Scientist: The target is an IrrE N-terminal-like domain-containing protein from Actinomycetes.

Target sequence: MLTLKNKGGETVGITLNQLYQIAENAELNIIETPLNDDEMGYYDDSTHTILLDNTLNDRQKKCTLAHELVHAKHHDSNHDKRTEARTIRETANWLIDPLEYATIEQLYEGNGTLMALELDITMQVLDDYQHILASRF

Starting antibody Fv, numbered sequentially along each chain: VH: EVQLQQSGPELVKPGASVKISCKASGYILTSSNINWVKQSPEKSLEWIGEMLPSDGETTYNQNFKAKATLTVDQSSSTAYMQLKSLTSEDSAVYYCARFKIRTIGGKQIVENVWGTGTTVTVSS VL: DIQMTQSPASLSASVGATVTITCRTSENKHTVVAWYQQRQGKSPQLLVYANENLVDGVPSRFSGSGSGTQYSLKINSLQSEDVARYYCQHHFRSPKTFGGGTQLEIK

Backbone model:
Amino acid sequence: MLTLKNKGGETVGITLNQLYQIAENAELNIIETPLNDDEMGYYDDSTHTILLDNTLNDRQKKCTLAHELVHAKHHDSNHDKRTEARTIRETANWLIDPLEYATIEQLYEGNGTLMALELDITMQVLDDYQHILASRF
Amino acid sequence: EVQLQQSGPELVKPGASVKISCKASGYILTSSNINWVKQSPEKSLEWIGEMLPSDGETTYNQNFKAKATLTVDQSSSTAYMQLKSLTSEDSAVYYCARFKIRTIGGKQIVENVWGTGTTVTVSS
Amino acid sequence: DIQMTQSPASLSASVGATVTITCRTSENKHTVVAWYQQRQGKSPQLLVYANENLVDGVPSRFSGSGSGTQYSLKINSLQSEDVARYYCQHHFRSPKTFGGGTQLEIK
Repeated sequence: MLTLKNKGGETVGITLNQLYQIAENAELNIIETPLNDDEMGYYDDSTHTILLDNTLNDRQKKCTLAHELVHAKHHDSNHDKRTEARTIRETANWLIDPLEYATIEQLYEGNGTLMALELDITMQVLDDYQHILASRF
Repeated sequence: EVQLQQSGPELVKPGASVKISCKASGYILTSSNINWVKQSPEKSLEWIGEMLPSDGETTYNQNFKAKATLTVDQSSSTAYMQLKSLTSEDSAVYYCARFKIRTIGGKQIVENVWGTGTTVTVSS
Repeated sequence: DIQMTQSPASLSASVGATVTITCRTSENKHTVVAWYQQRQGKSPQLLVYANENLVDGVPSRFSGSGSGTQYSLKINSLQSEDVARYYCQHHFRSPKTFGGGTQLEIK
């Protein structure tokens, strides 16, 4: 089994604990509670508060918190289609290192499940990133 | 050991202004939002607004936008609320409050601390 | 603005009884409710946050529940020390509206 992490030059993707620290440094509240309608997270700019669904596993929570932090960075007051599209792209580019992605893509021969596991992201974020790559023209 | 100490009671005339202080001890003021709440003599509670002390960003209840101004002095760890154009309907107890939910090691920790309250009486 | 309709306005019950205070919200999405106890002459104190999370140190006879537009604070085995005024609050979006309050008395 090949590991993509090495000592002296490690580029490890951002961790869930680091995302919580970013939220703390930005003075954001995070409320973890059941959400309806398959919603995983929501950001409200007026109260500087993020909701996270409390049934998320750590990988889902990481990707969802990163998404809501991108909304917070931009002070988004609405979540229209354009704002969400920007947020999706920015989140994927934040969570995925291009060099690590290229290595993992070669190692797993495009097996998305294994790639997402190794990149420590959800399949949705992986799909988002792959759409970004495919749409470059 | 977080405490919020508010300034003492105020007796003021209609049309005047008052500035209520809320001094934090036991934590860094800039690490949490400060909320302000009005309690009428009839005991109803109204949320006035909140402020992010680090950059002074404020969010007001629409009903209080013309009445209240929230500010902070970071060097003294003191938040302020100014109430202007006072009328008898502004006679109330005013609270500052911290409400912070943090997640540390997968556990949520809630910090809810209320100030001692400041009685404002507007008399003709 | 979200409205919080709290009921009943006043409540009288015997020691040992179970009582329930309710809040109905005008919105059914992203509703996050806190419950406060205010004893006579004191500042409010948080009992429950985010609908059902009991604050450390609050007696386990207190519980919060609810979803959609209906939320409740339940007090089992009512004690004389529970005489207070109780408020719900929507505490996620602006405005962070309070319910009208419930005065609880022992009869």

All structures and binding effects here are model predictions, and experiments might show something different.

Light N51, in CDR-L2, only grazes target T33. Is the N51T mutant predicted to bind better, worse or the same?

Colleague: About the same, so the starting design remains the incumbent. Threonine is just as marginal against T33. Light E52 gains a hydrogen bond to target N54, but other contacts go, including heavy K100's salt bridge to target E24. The changes may cancel.

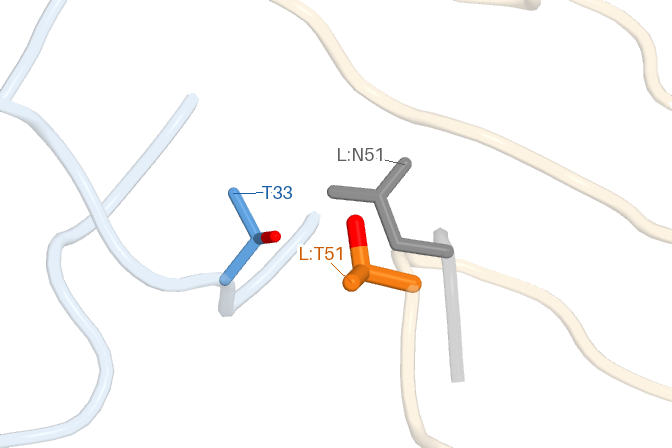
Light N51T beside target T33, with the old side chain gray, the new one orange and the target blue. Only one of the repeated predictions is pictured each time, with dashes for its possible hydrogen bonds; the text follows the consensus of the predictions, so the two can differ.

Scientist: Light N28, in CDR-L1, brushes target N36. Say we substitute N28H. Gain, loss or no real change?

Colleague: No real change in predicted binding, and the incumbent stays. The new hydrogen bond to N36 comes from the backbone, so the histidine ring probably adds little. Heavy K100 again loses its salt bridge.

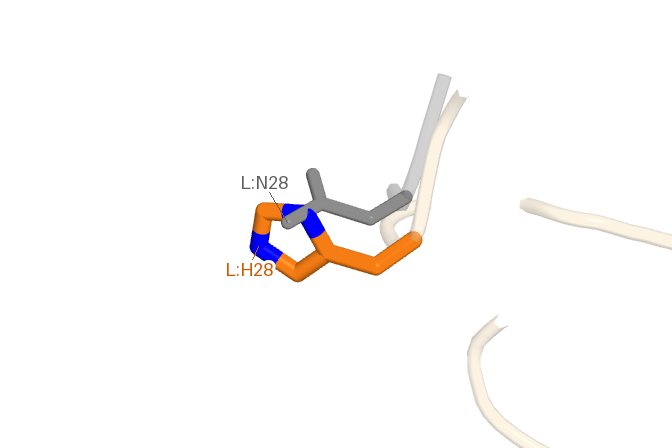
Light N28H, with no target residue near enough to draw.

Scientist: Heavy R102, in CDR-H3, forms a salt bridge with E24 on a target helix. Is it true that R102Y would leave binding unaffected?

Colleague: No, predicted binding rises, and this mutant becomes the incumbent. Tyrosine hardly reaches target E24 and I30, but heavy I101 gains a backbone-to-backbone hydrogen bond with I30, and heavy Q108 shifts its hydrogen bond from the backbone of I30 to that of E32. The loop may sit better along the target strand, while an exposed salt bridge, competing with water, may have been worth little.

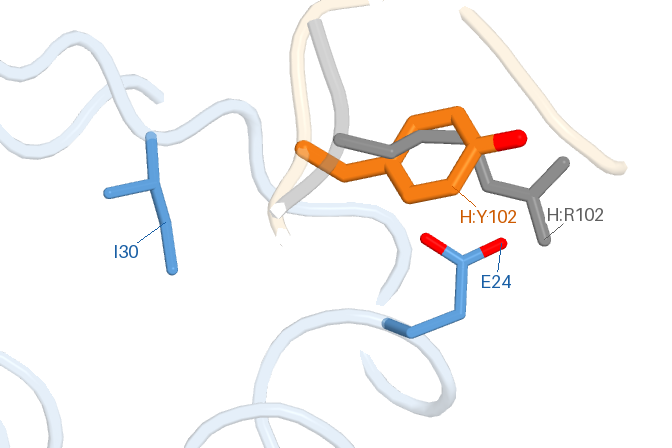
Heavy R102Y with target E24 and I30.

Scientist: Next door, heavy T103 rests against target Y20 and hydrogen-bonds to E32. Comment on whether T103I favours or disfavours binding.

Colleague: It is predicted to do neither, so we keep the incumbent. Isoleucine lies against Y20, I30 and E32 but cannot make the hydrogen bond. The broader nonpolar contact plausibly just repays that loss.

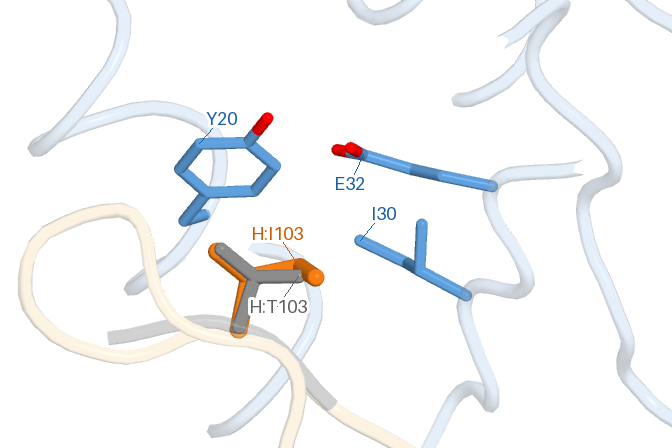
Heavy T103I among target Y20, I30 and E32.

Scientist: Take heavy T103I + light S94A, then. That serine, in CDR-L3, skims target S46 and T47. Is the pair predicted to strengthen or weaken binding?

Colleague: To strengthen it, and both substitutions enter the incumbent. Heavy I103 makes the same contacts as in the single mutant, and the backbone of light A94 hydrogen-bonds to S46. Since T103I alone is neutral, S94A seems to tip the balance, perhaps by letting its loop settle closer. Whether it needs the isoleucine is unknown.

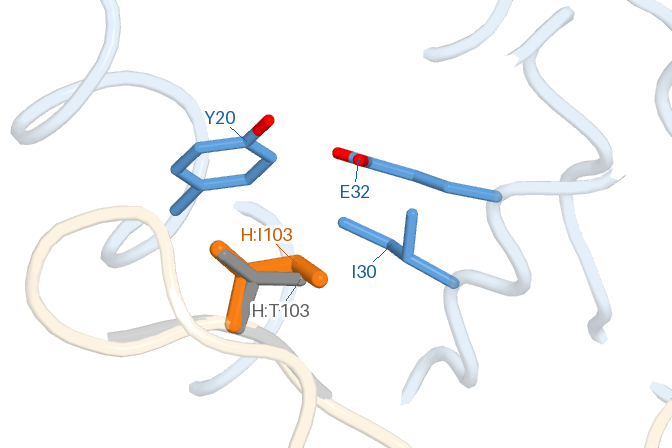
The heavy T103I substitution of the pair, with target Y20, I30 and E32.

Scientist: Heavy F99, at the base of CDR-H3, has only a glancing contact with target N29. Is F99L an upgrade?

Colleague: Yes, a predicted upgrade, and the new incumbent. Leucine's backbone hydrogen-bonds to N29. Its side chain gains no contact, so I suspect that removing the bulky ring helps position the main chain.

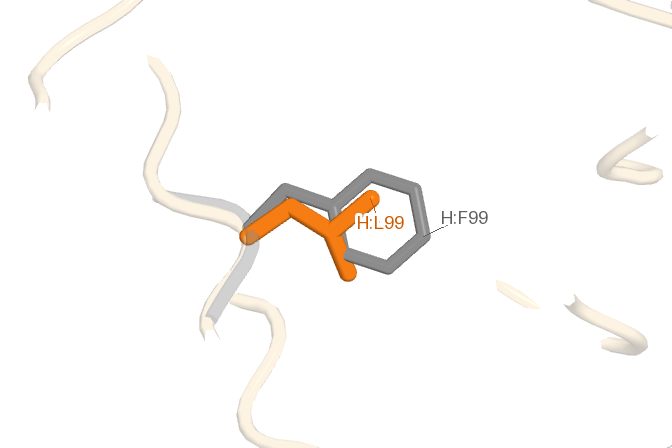
Heavy F99L, with no target residue within drawing range.

Scientist: Heavy N33, in CDR-H1, sits at the fringe of target N29 and T47. Heavy L52, in CDR-H2, leans on target E27 and H48. Is N33H + L52I better, worse or the same?

Colleague: Predicted binding is about the same, and neither is kept. Histidine hydrogen-bonds to N29 and the backbone of E27, and nestles against N29 and H48. Isoleucine holds on to H48 but lets go of E27, which may offset those gains.

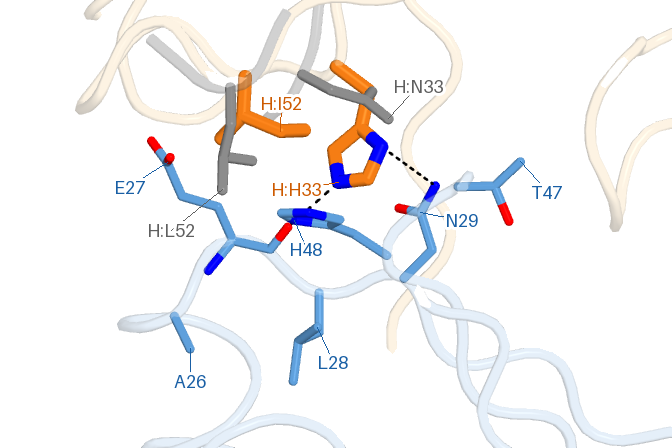
Heavy N33H + L52I with target A26, E27, L28, N29, T47 and H48.

Scientist: Say we make heavy N33H alone, replacing the same loosely engaged asparagine. Gain, loss or no real change?

Colleague: A predicted loss, so the incumbent stands. Histidine now lies against target T47 and H48 without those hydrogen bonds, and both heavy T59 and light A94 lose contacts with target S46. With leucine still at heavy 52, the ring may lack room for its earlier orientation and disturb that target loop.

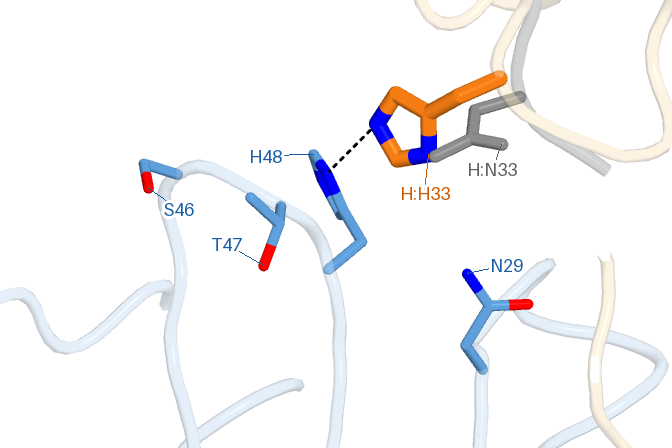
Heavy N33H near target N29, S46, T47 and H48.

Scientist: Heavy S54, in CDR-H2, hydrogen-bonds to target E27 through both side chain and backbone. Is it true that S54A would leave binding unaffected?

Colleague: No, predicted binding drops, and serine stays. Alanine keeps only a faint contact with E27. It has no hydroxyl to offer the carboxylate, and the backbone bond goes too, so it probably leaves this loop less well anchored.

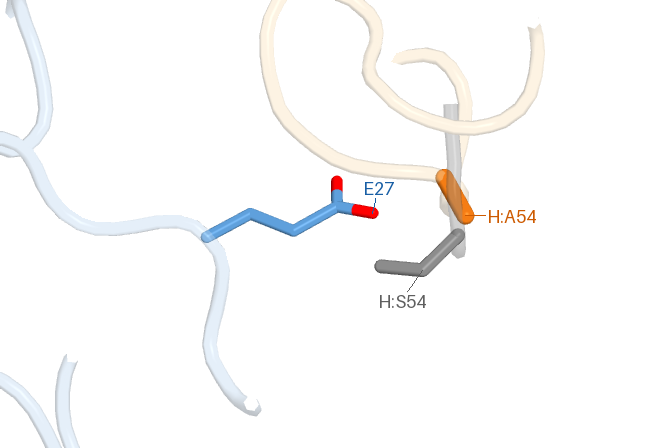
Heavy S54A beside target E27.

Scientist: Now heavy L52Y + T59D + I101F. L52 contacts target E27 and H48. T59, also in CDR-H2, touches target S46 and hydrogen-bonds to its backbone. I101 covers target I31, and its backbone bonds to N29 and I30. Does the combination favour or disfavour binding?

Colleague: It favours predicted binding, and all three join the incumbent. Y52 keeps H48 and adds a hydrogen bond to the backbone of T47. D59 gives up its predecessor's bond and only skirts D45, S46 and H48. F101 retains the backbone bonds while spreading over both N29 and I31. Light Y49, a framework residue, now meets I31 too, and heavy Q108 regains the backbone of I30, though light H30 leaves target L51. The aromatic rings may fill the interface better, but this mutant cannot apportion the credit.

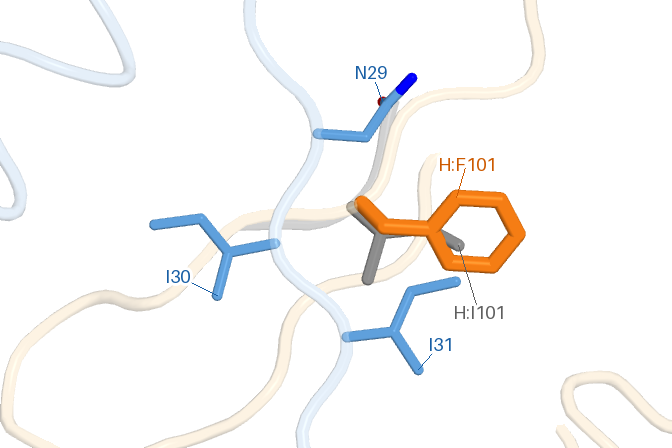
The heavy I101F substitution of the triple mutant, with target N29, I30 and I31.

Scientist: With heavy F101 lying across target N29 and I31, is F101V predicted to strengthen or weaken binding?

Colleague: To weaken it greatly, so phenylalanine stays. Valine preserves the backbone bonds and touches I31, but no longer covers N29. Light H30 returns to L51, while light Y49 loses I31, heavy Q108 loses I30 and heavy S54 loses its backbone bond to E27. Valine looks too small to support the surrounding contacts.

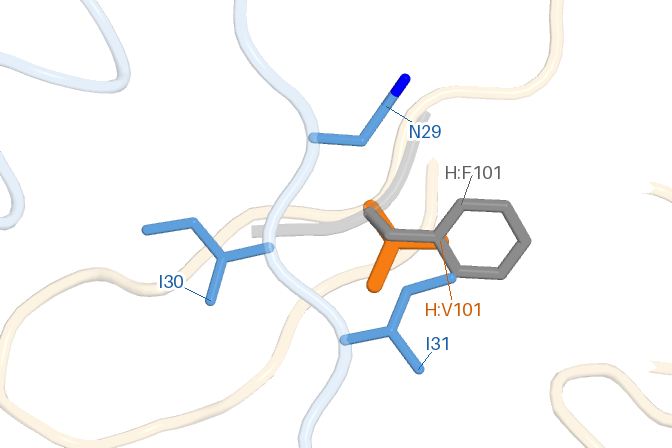
Heavy F101V with target N29, I30 and I31.

Scientist: Heavy F101I would put the original residue back against N29 and I31. Is that an upgrade?

Colleague: No, a large predicted downgrade, and the incumbent holds. Isoleucine makes the same contacts as valine. Light Y49 and heavy Q108 suffer the same losses, and light A50 no longer sits snugly against target T33. This isolates position 101: alongside Y52 and D59, phenylalanine matters a great deal, probably because a broad, flat ring covers this strand as these branched side chains cannot.

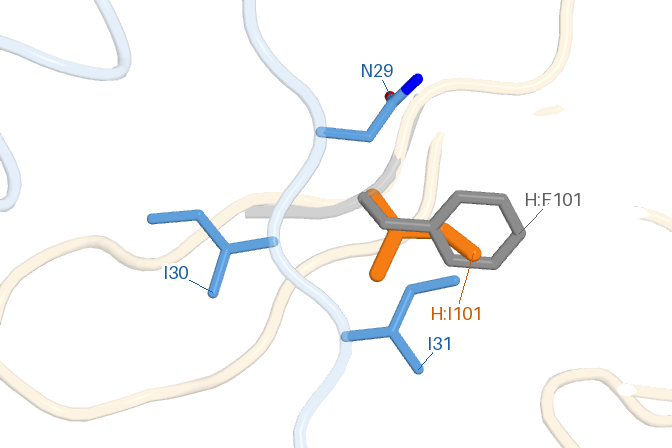
Heavy F101I with target N29, I30 and I31.

Scientist: Heavy Y52 engages target H48 and the backbone of T47, while heavy S54 holds E27. Is Y52V + S54K better, worse or the same?

Colleague: Predicted to be far worse, and neither is kept. The mutant cannot be placed reliably on the target, so there are no new contacts to trust. Changing both CDR-H2 anchors may be too much, but I cannot blame either alone.

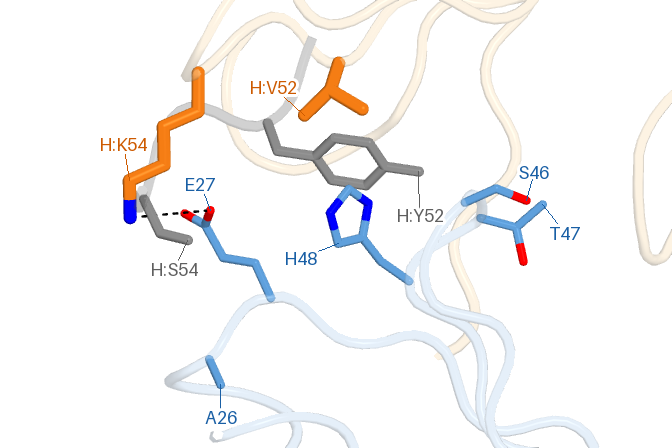
Heavy Y52V + S54K with target A26, E27, S46, T47 and H48.

Scientist: Say we substitute heavy S54R, again replacing the serine bonded to target E27, with Y52 in place. Gain, loss or no real change?

Colleague: No real change is predicted, so the incumbent stays. Arginine keeps the backbone bond to E27, lies along N25 and E27, and hydrogen-bonds to the backbone of N25, though it forms no salt bridge. Those contacts seem to make up for the missing hydroxyl, as alanine could not.

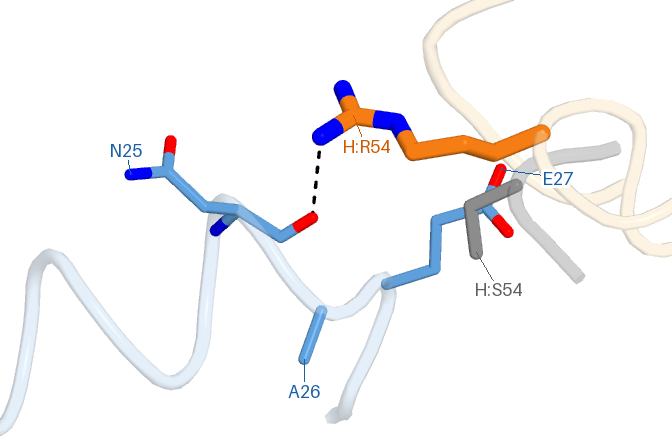
Heavy S54R with target N25, A26 and E27.

Scientist: Which design is best overall?

Colleague: The one with heavy L52Y + T59D + F99L + I101F + R102Y + T103I and light S94A. It is predicted to bind far better than the start, with a confidently modelled interface.

Its sequence: VH: EVQLQQSGPELVKPGASVKISCKASGYILTSSNINWVKQSPEKSLEWIGEMYPSDGETDYNQNFKAKATLTVDQSSSTAYMQLKSLTSEDSAVYYCARLKFYIIGGKQIVENVWGTGTTVTVSS VL: DIQMTQSPASLSASVGATVTITCRTSENKHTVVAWYQQRQGKSPQLLVYANENLVDGVPSRFSGSGSGTQYSLKINSLQSEDVARYYCQHHFRAPKTFGGGTQLEIK

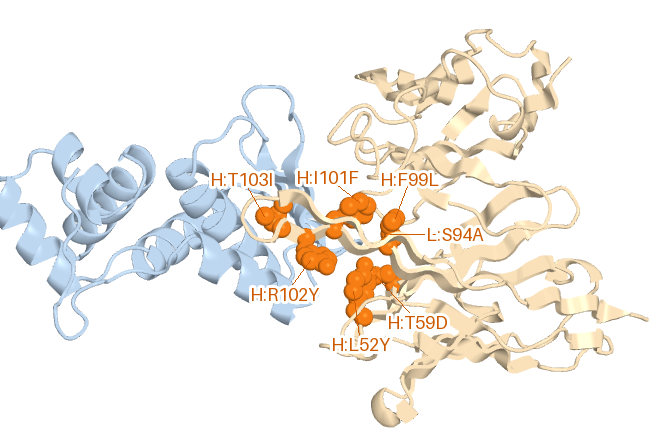
The final complex, with the target pale blue, the binder pale orange and the side chains that differ from the start as orange spheres.

Scientist: So what does this target want from a binder?

Colleague: The predictions favour CDR-H3 making backbone hydrogen bonds along the target strand at N29 and I30, with an aromatic ring at heavy 101 covering N29 and I31. Heavy 103 accepts threonine or isoleucine against target Y20. Leucine is preferred to phenylalanine at heavy 99, and tyrosine to arginine at heavy 102, despite the lost salt bridge.

In CDR-H2, they favour a hydrogen-bonding side chain at heavy 54, serine or arginine, beside target E27. Tyrosine at heavy 52 fits against T47 and H48, though its own contribution is not isolated. On the light chain, alanine at 94 appears to suit target S46. Light H30 against E39 and Y42, and light F92 against Y42, D44, T49 and L51, also carry the modelled interface, but no mutant tests them.

They disfavour valine or isoleucine at heavy 101, alanine at heavy 54, histidine at heavy 33 alongside L52, and the heavy Y52V + S54K pair.